The target is a bacterial integrase DNA-binding domain-containing protein.

Target sequence: MPRTVAPLTDTEIRKSKKQRLFDGGGLMLERLPSGARIWRLRYIRPSGARNRISLGAYPEVSLANARKRRDEVRALLRKGLELRRSSSPAVDGSE

Starting minibinder sequence: STFREEMRRVRRRGGDEAAARRVLERWLRRGDPEVTRIFRELIERAGVDRENAFDLMYDILVN

All structures here are generated by a model, and all effects on binding are predicted from them rather than measured.

Problem: What does R8Q, in the binder's first helix, do to the starting design?

Solution: The modelled interaction is essentially unchanged, so the starting design remains the running best. Neither arginine nor glutamine keeps a steady contact with the target, which probably explains why losing this positive charge matters little.

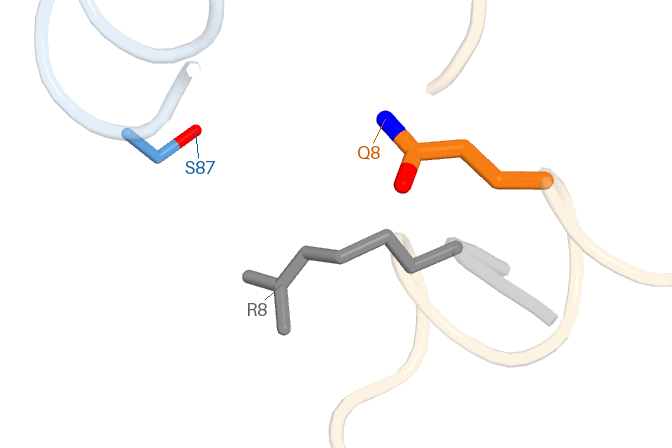
R8Q is shown with target Ser87, with the old side chain in gray, the new one in orange and the target in blue. Throughout, dashed lines are the polar contacts of just the one model drawn; the text goes by what most predictions agree on, which may be fewer bonds.

Problem: How does the starting design respond to R45K+I60L, in helices 3 and 4?

Solution: The modelled interaction gets weaker, and both substitutions are dropped. Originally, binder Arg45 rests against target Glu72, while binder Ile60 lies on target Leu76 and Leu77 and makes a backbone hydrogen bond to target Arg84. The new design cannot be placed reliably, so its contacts offer no explanation. Even a pair that preserves charge and hydrophobicity can carry a cost.

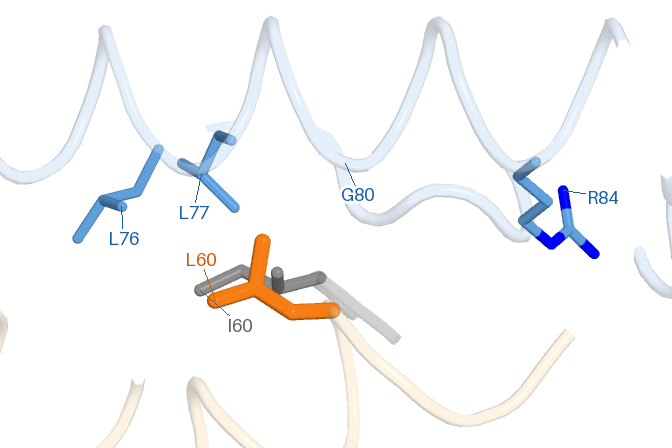
I60L is shown with target Leu76, Leu77, Gly80 and Arg84.

Problem: What follows from R13A+L24M, in helices 1 and 2 of the starting design?

Solution: A stronger modelled interaction makes this the running best. Neither position has a lasting contact with the target, before or after. An effect on the binder's own fold is possible, but the interface does not explain the gain.

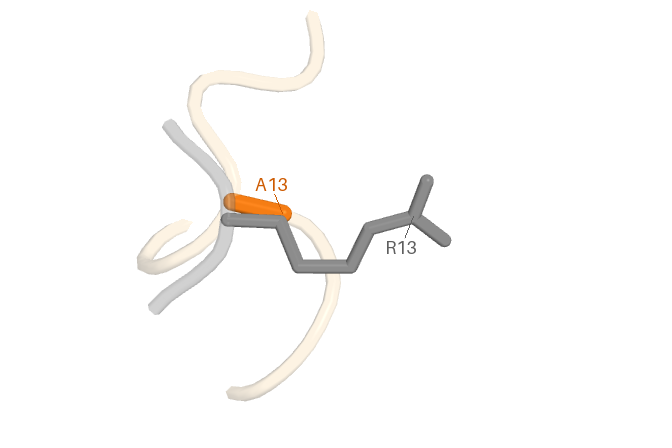
R13A is shown with the old binder laid onto the new pose and no target residue near enough to draw.

Problem: How does N52D, in helix 4, affect the running best?

Solution: It strengthens the modelled interaction and is carried forward. Like the asparagine, binder Asp52 sits against target Ile53, but it adds a hydrogen bond to the backbone of target Ser54. A carboxylate is a good acceptor for a backbone NH, so this bond plausibly supplies the gain. The design improves even though binder Glu41 now lies near the similarly negative target Glu72.

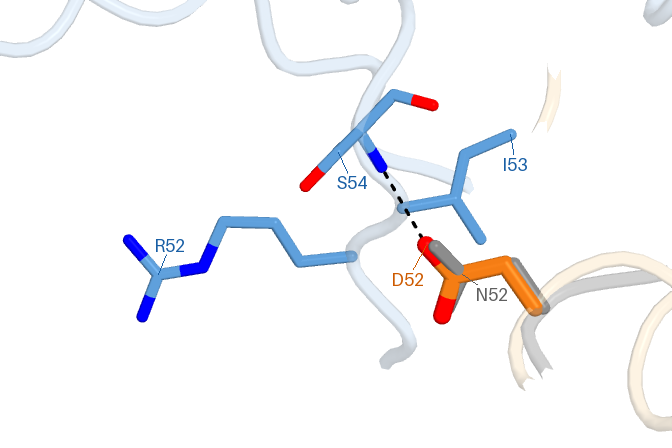
N52D is shown with target Arg52, Ile53 and Ser54.

Problem: What happens when I60W+V62W puts tryptophans in helix 4 and the binder's tail?

Solution: The modelled interaction becomes much weaker, and the running best stands. Binder Ile60 covers target Leu76 and Leu77, with a backbone hydrogen bond to target Arg84, which binder Val62 only grazes. The large rings may not fit here, but no dependable bound structure emerges to show this or to separate their effects.

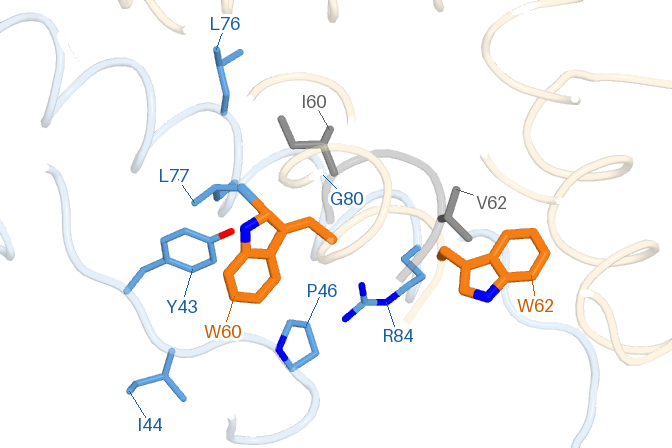
I60W+V62W is shown with target residues including Tyr43, Leu76, Leu77 and Arg84.

Problem: What is the effect of L42Q+D49E, in binder helix 3 and the loop after it?

Solution: This design has a far weaker modelled interaction and is set aside. Binder Gln42 still meets target Leu76, and binder Glu49, like Asp49, only brushes target Ser54. A polar amide is a poorer partner for leucine than another leucine, making L42Q the likelier cause, though it is not tested alone. Elsewhere, binder Glu41 leaves target Leu76, and some like-charge pairings disappear while binder Arg11 approaches target Arg84.

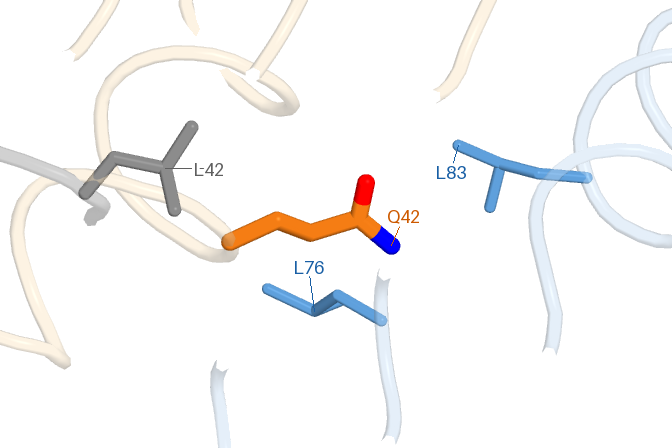
L42Q is shown with target Leu76 and Leu83, the old binder laid onto the new pose.

Problem: How does E41I+V62H, in helix 3 and the tail, compare with the running best?

Solution: The modelled interaction gets stronger, and both substitutions are kept. Binder Glu41 touches target Leu76 while holding a negative charge near target Glu72. Isoleucine keeps the leucine contact without that repulsion, a plausible benefit, although the pair shares the credit. Binder His62, like valine, only skims target Arg84. That arginine gains packing from binder Asn63 but loses its backbone hydrogen bonds with binder Ile60 and Asn63.

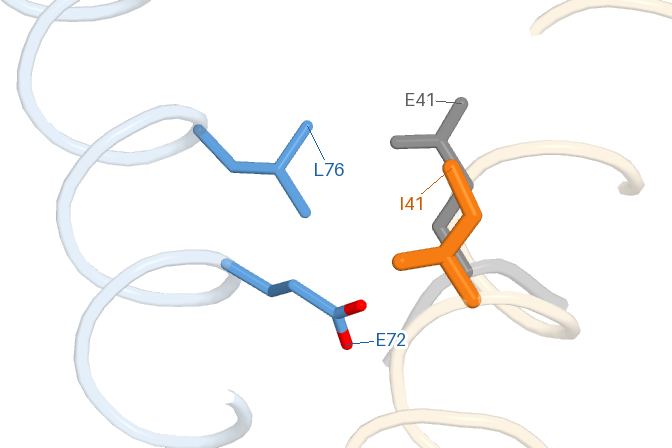
E41I is shown with target Glu72 and Leu76.

Problem: What comes of I41G+L56F, in binder helices 3 and 4?

Solution: The modelled interaction weakens sharply, so neither is retained. Lacking a side chain, binder Gly41 hardly reaches target Leu76, and glycine also tends to destabilize helices. Binder Phe56 meets the same target residues as leucine: Tyr43, Ile53, Val73 and Leu77. Although new contacts form elsewhere, binder Asp59 loses target Pro46 and binder Ile60 loses target Leu76, suggesting that the ring may displace its neighbours. Either substitution could be responsible.

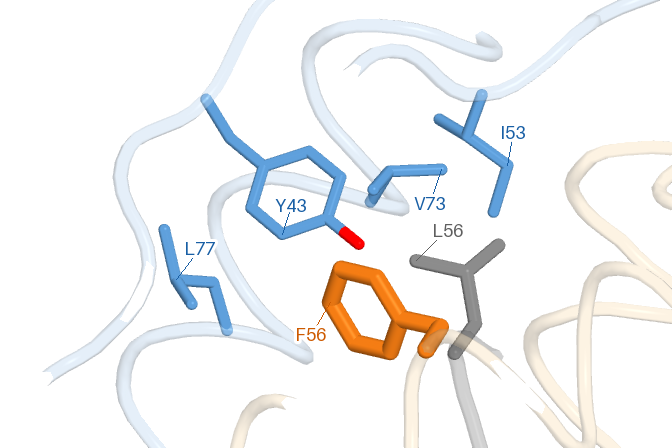
L56F is shown with target Tyr43, Ile53, Val73 and Leu77.

Problem: How does a design with L42V+D55Y, in helices 3 and 4, fare?

Solution: Its modelled interaction is much weaker, leaving the running best in place. Binder Val42, shorter than leucine and less suited to a helix, almost loses touch with target Leu76. Binder Asp55 has light contact with target Tyr43, Arg45 and Asn51, and tyrosine merely brushes the first two. Lost hydrophobic packing is a plausible cause, though the bulky tyrosine may also contribute.

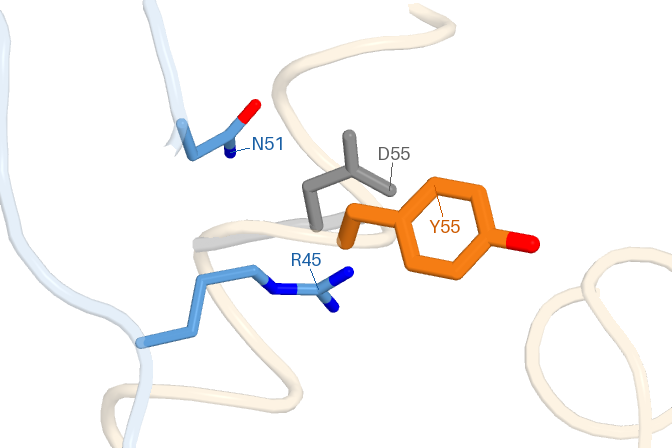
D55Y is shown with target Arg45 and Asn51.

Problem: What does A46W, in binder helix 3, do on its own?

Solution: It greatly weakens the modelled interaction, so alanine stays. Binder Ala46 lies just within reach of target Leu55, Arg69, Glu72 and Val73. Tryptophan presses against target Arg69, Glu72, Val73 and Leu76 and adds hydrogen bonds, but the binder shifts, and its Ile41 and Leu42 come off target Leu76. The ring appears to win its own contacts at the expense of more useful ones.

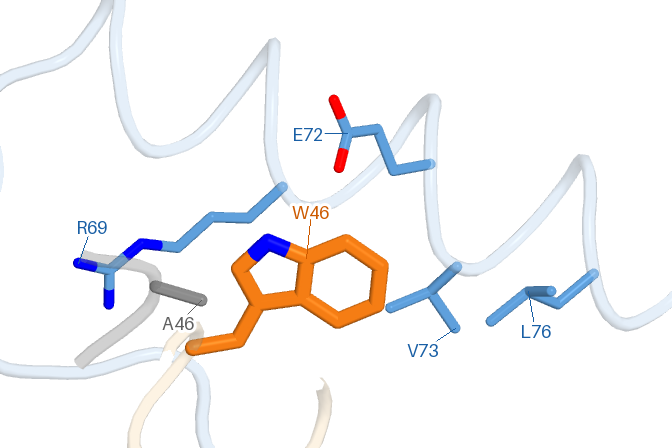
A46W is shown with target Arg69, Glu72, Val73 and Leu76.

Problem: What results from I38T+H62L, in helix 3 and the binder's tail?

Solution: A weaker modelled interaction rules this pair out. Binder Ile38 lightly touches target Leu76, whereas the smaller, more polar threonine holds no steady contact. Binder residue 62 stays at the fringe of target Arg84 either way. Thinner hydrophobic cover around target Leu76 may matter, but such small contact changes leave the cause uncertain.

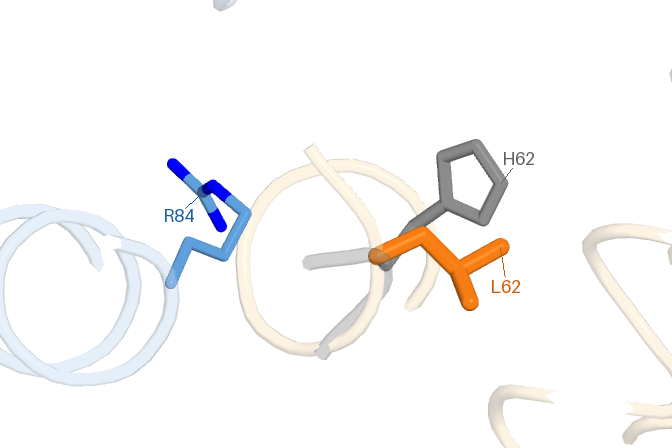
H62L is shown with target Arg84.

Problem: How does the running best respond to R45Y+D59E, in helices 3 and 4?

Solution: The modelled interaction gets far weaker, and the pair is discarded. Binder Asp59 hydrogen-bonds to target Tyr43, forms a salt bridge with target Arg45 and nestles against both and target Pro46. The longer glutamate keeps the salt bridge and gains a backbone hydrogen bond to target Arg84, but gives up target Tyr43 and Pro46. Charge alone may therefore be insufficient here. Binder Tyr45 could also contribute, since it leans on target Glu72, which the arginine scarcely touches.

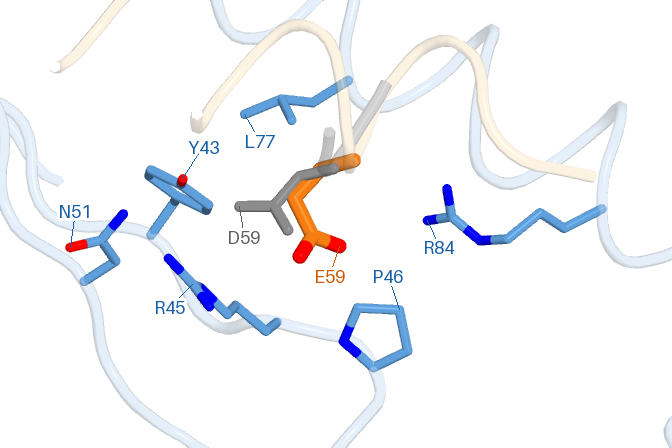
D59E is shown with target residues including Tyr43, Arg45, Pro46 and Arg84.

Problem: What is the outcome of L42I+G47E, in binder helix 3 and the following loop?

Solution: A much weaker modelled interaction means that neither substitution is kept. Unlike leucine, binder Ile42 only grazes target Leu76. Binder Gly47 lightly touches target Ser54, Leu55 and Arg69, whereas glutamate rests on that arginine and forms a salt bridge with it. The binder also moves, taking its Ile41 off target Leu76 and its Asn63 off target Arg84. The lost packing seems to outweigh the new salt bridge, though either substitution could drive the shift.

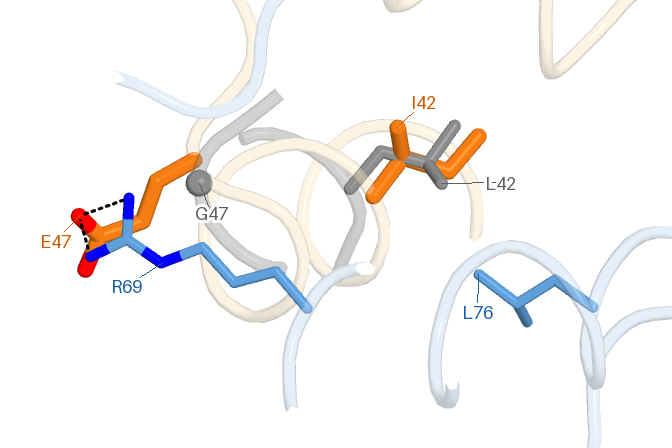
L42I+G47E is shown with target Arg69 and Leu76, the old binder laid onto the new pose.

Problem: What about R45E+D59F, in binder helices 3 and 4?

Solution: The modelled interaction is far weaker, and the running best holds. Binder Glu45 brings a negative charge close to target Glu72, where arginine offers a positive one. Binder Phe59 lies against target Arg45 and Pro46 but cannot reproduce aspartate's salt bridge or its hydrogen bond to target Tyr43. Both changes look unfavorable, and a new salt bridge from binder Asp55 to target Arg45 apparently fails to compensate.

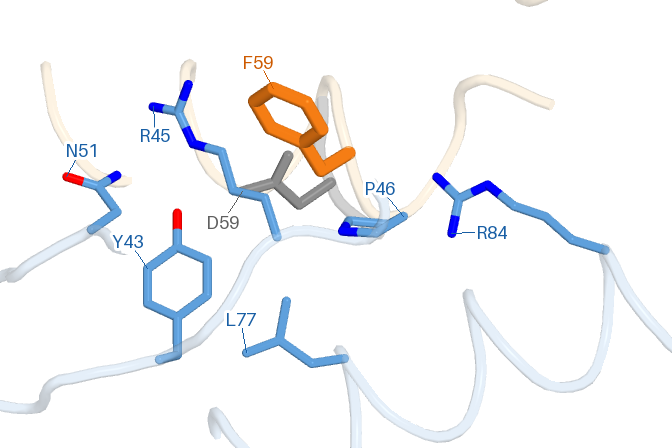
D59F is shown with target residues including Tyr43, Arg45, Pro46 and Arg84.

Problem: What does R4Q+L56A, in helices 1 and 4, do to the running best?

Solution: It weakens the modelled interaction and is not carried forward. Binder Arg4 only skims target Leu83, and glutamine has no lasting contact. Binder Leu56 sits among target Tyr43, Ile53, Val73 and Leu77, while alanine scarcely reaches the first two and misses the others. Leaving this hydrophobic patch underfilled is the likelier cause, even though binder Leu42, Ala46 and Val48 pick up packing elsewhere.

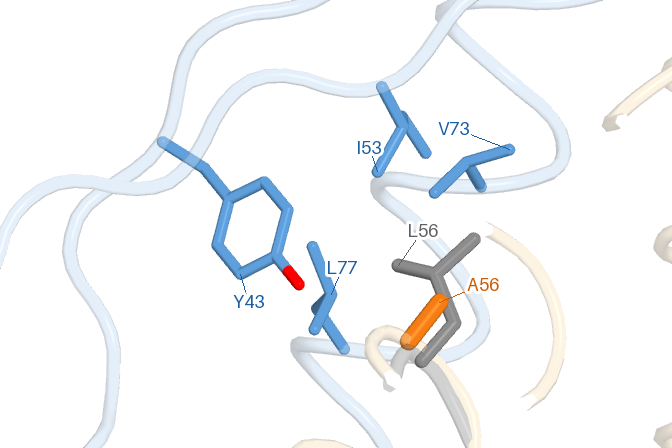
L56A is shown with target Tyr43, Ile53, Val73 and Leu77.

Problem: How does D55E+N63D, in helix 4 and at the binder's last residue, fare?

Solution: The modelled interaction grows stronger, making this design the running best. Where aspartate makes only glancing contact, the longer binder Glu55 forms a salt bridge with target Arg45 and a hydrogen bond to target Asn51. Binder Asp63 sits more loosely against target Arg84 than asparagine does, and binder Ile60 regains its backbone hydrogen bond to that arginine. These polar contacts may help, but the two substitutions share the credit.

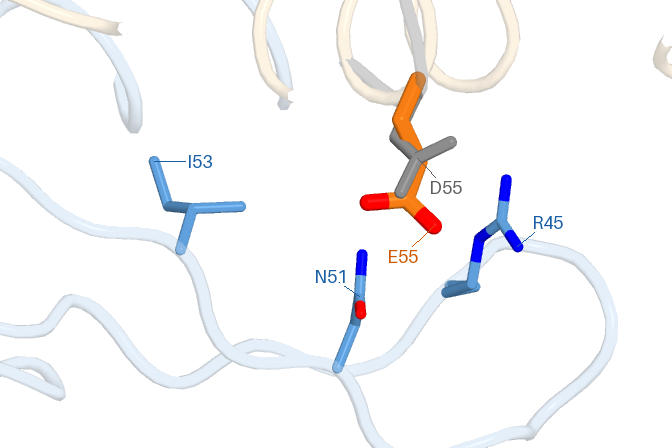
D55E is shown with target Arg45, Asn51 and Ile53.

Problem: What follows from E55T+D63N, at the same binder positions?

Solution: The modelled interaction stays about the same, so the running best keeps Glu55 and Asp63. Binder Thr55 gives up the salt bridge and hydrogen bond, just brushing target Tyr43, Arg45 and Asn51, while binder Asn63 settles back against target Arg84. The changes may offset each other, or glutamate's bonds may matter less than they appear to. Either way, a salt bridge from position 55 does not seem essential.

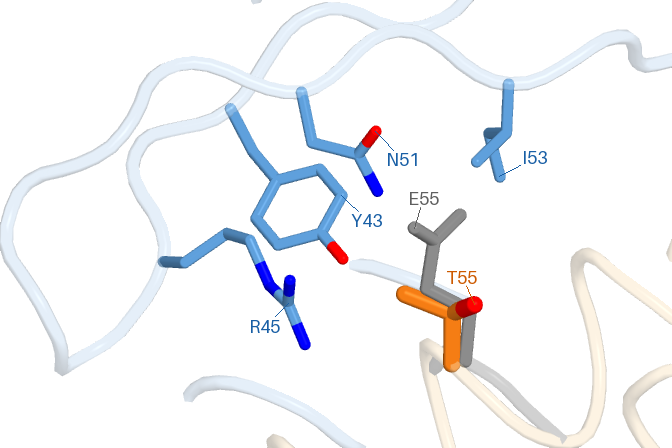
E55T is shown with target Tyr43, Arg45, Asn51 and Ile53.

The best design overall carries R13A+L24M+E41I+N52D+D55E+V62H+N63D. Its interface is confidently predicted, and its modelled interaction is far stronger than that of the starting design.

Final minibinder sequence: STFREEMRRVRRAGGDEAAARRVMERWLRRGDPEVTRIFRILIERAGVDREDAFELMYDILHD

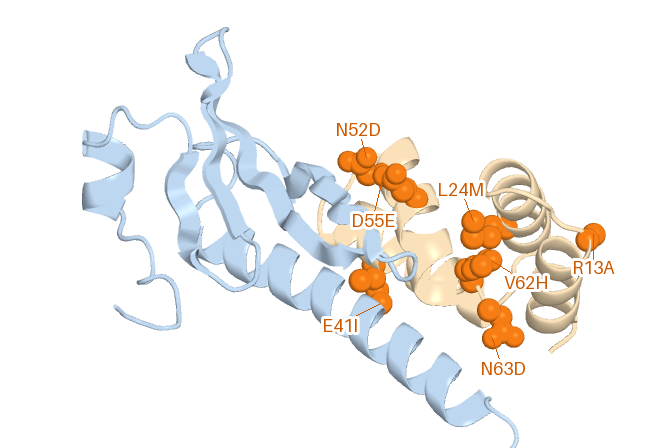
The whole final complex is shown with the target in pale blue, the binder in pale orange and the side chains that differ from the start as orange spheres.

Against this target, the predictions favor medium-sized aliphatic side chains on the hydrophobic surface around target Leu76. Binder Ile38, Ile41 and Leu42 gather on that residue, binder Ile60 spans target Leu76 and Leu77, and binder Leu56 lies among target Tyr43, Ile53, Val73 and Leu77. Shape seems to matter, since every design that changes binder position 42, 56 or 60 fares worse, though always with a second substitution present.

Beside this patch, the predictions favor aspartate at binder position 52, bonding to the backbone of target Ser54, and at position 59, engaging target Tyr43 and Arg45. Binder Glu17 and Glu55 also pair with target Arg45, although a design with Thr55 and Asn63 does about as well.

The predictions argue against bulk at binder position 46 and, less certainly, against negative charge near target Glu72 or short or polar replacements for the hydrophobic contacts. They also disfavor new hydrogen bonds or salt bridges that come at the price of lifting binder helix 3 off target Leu76.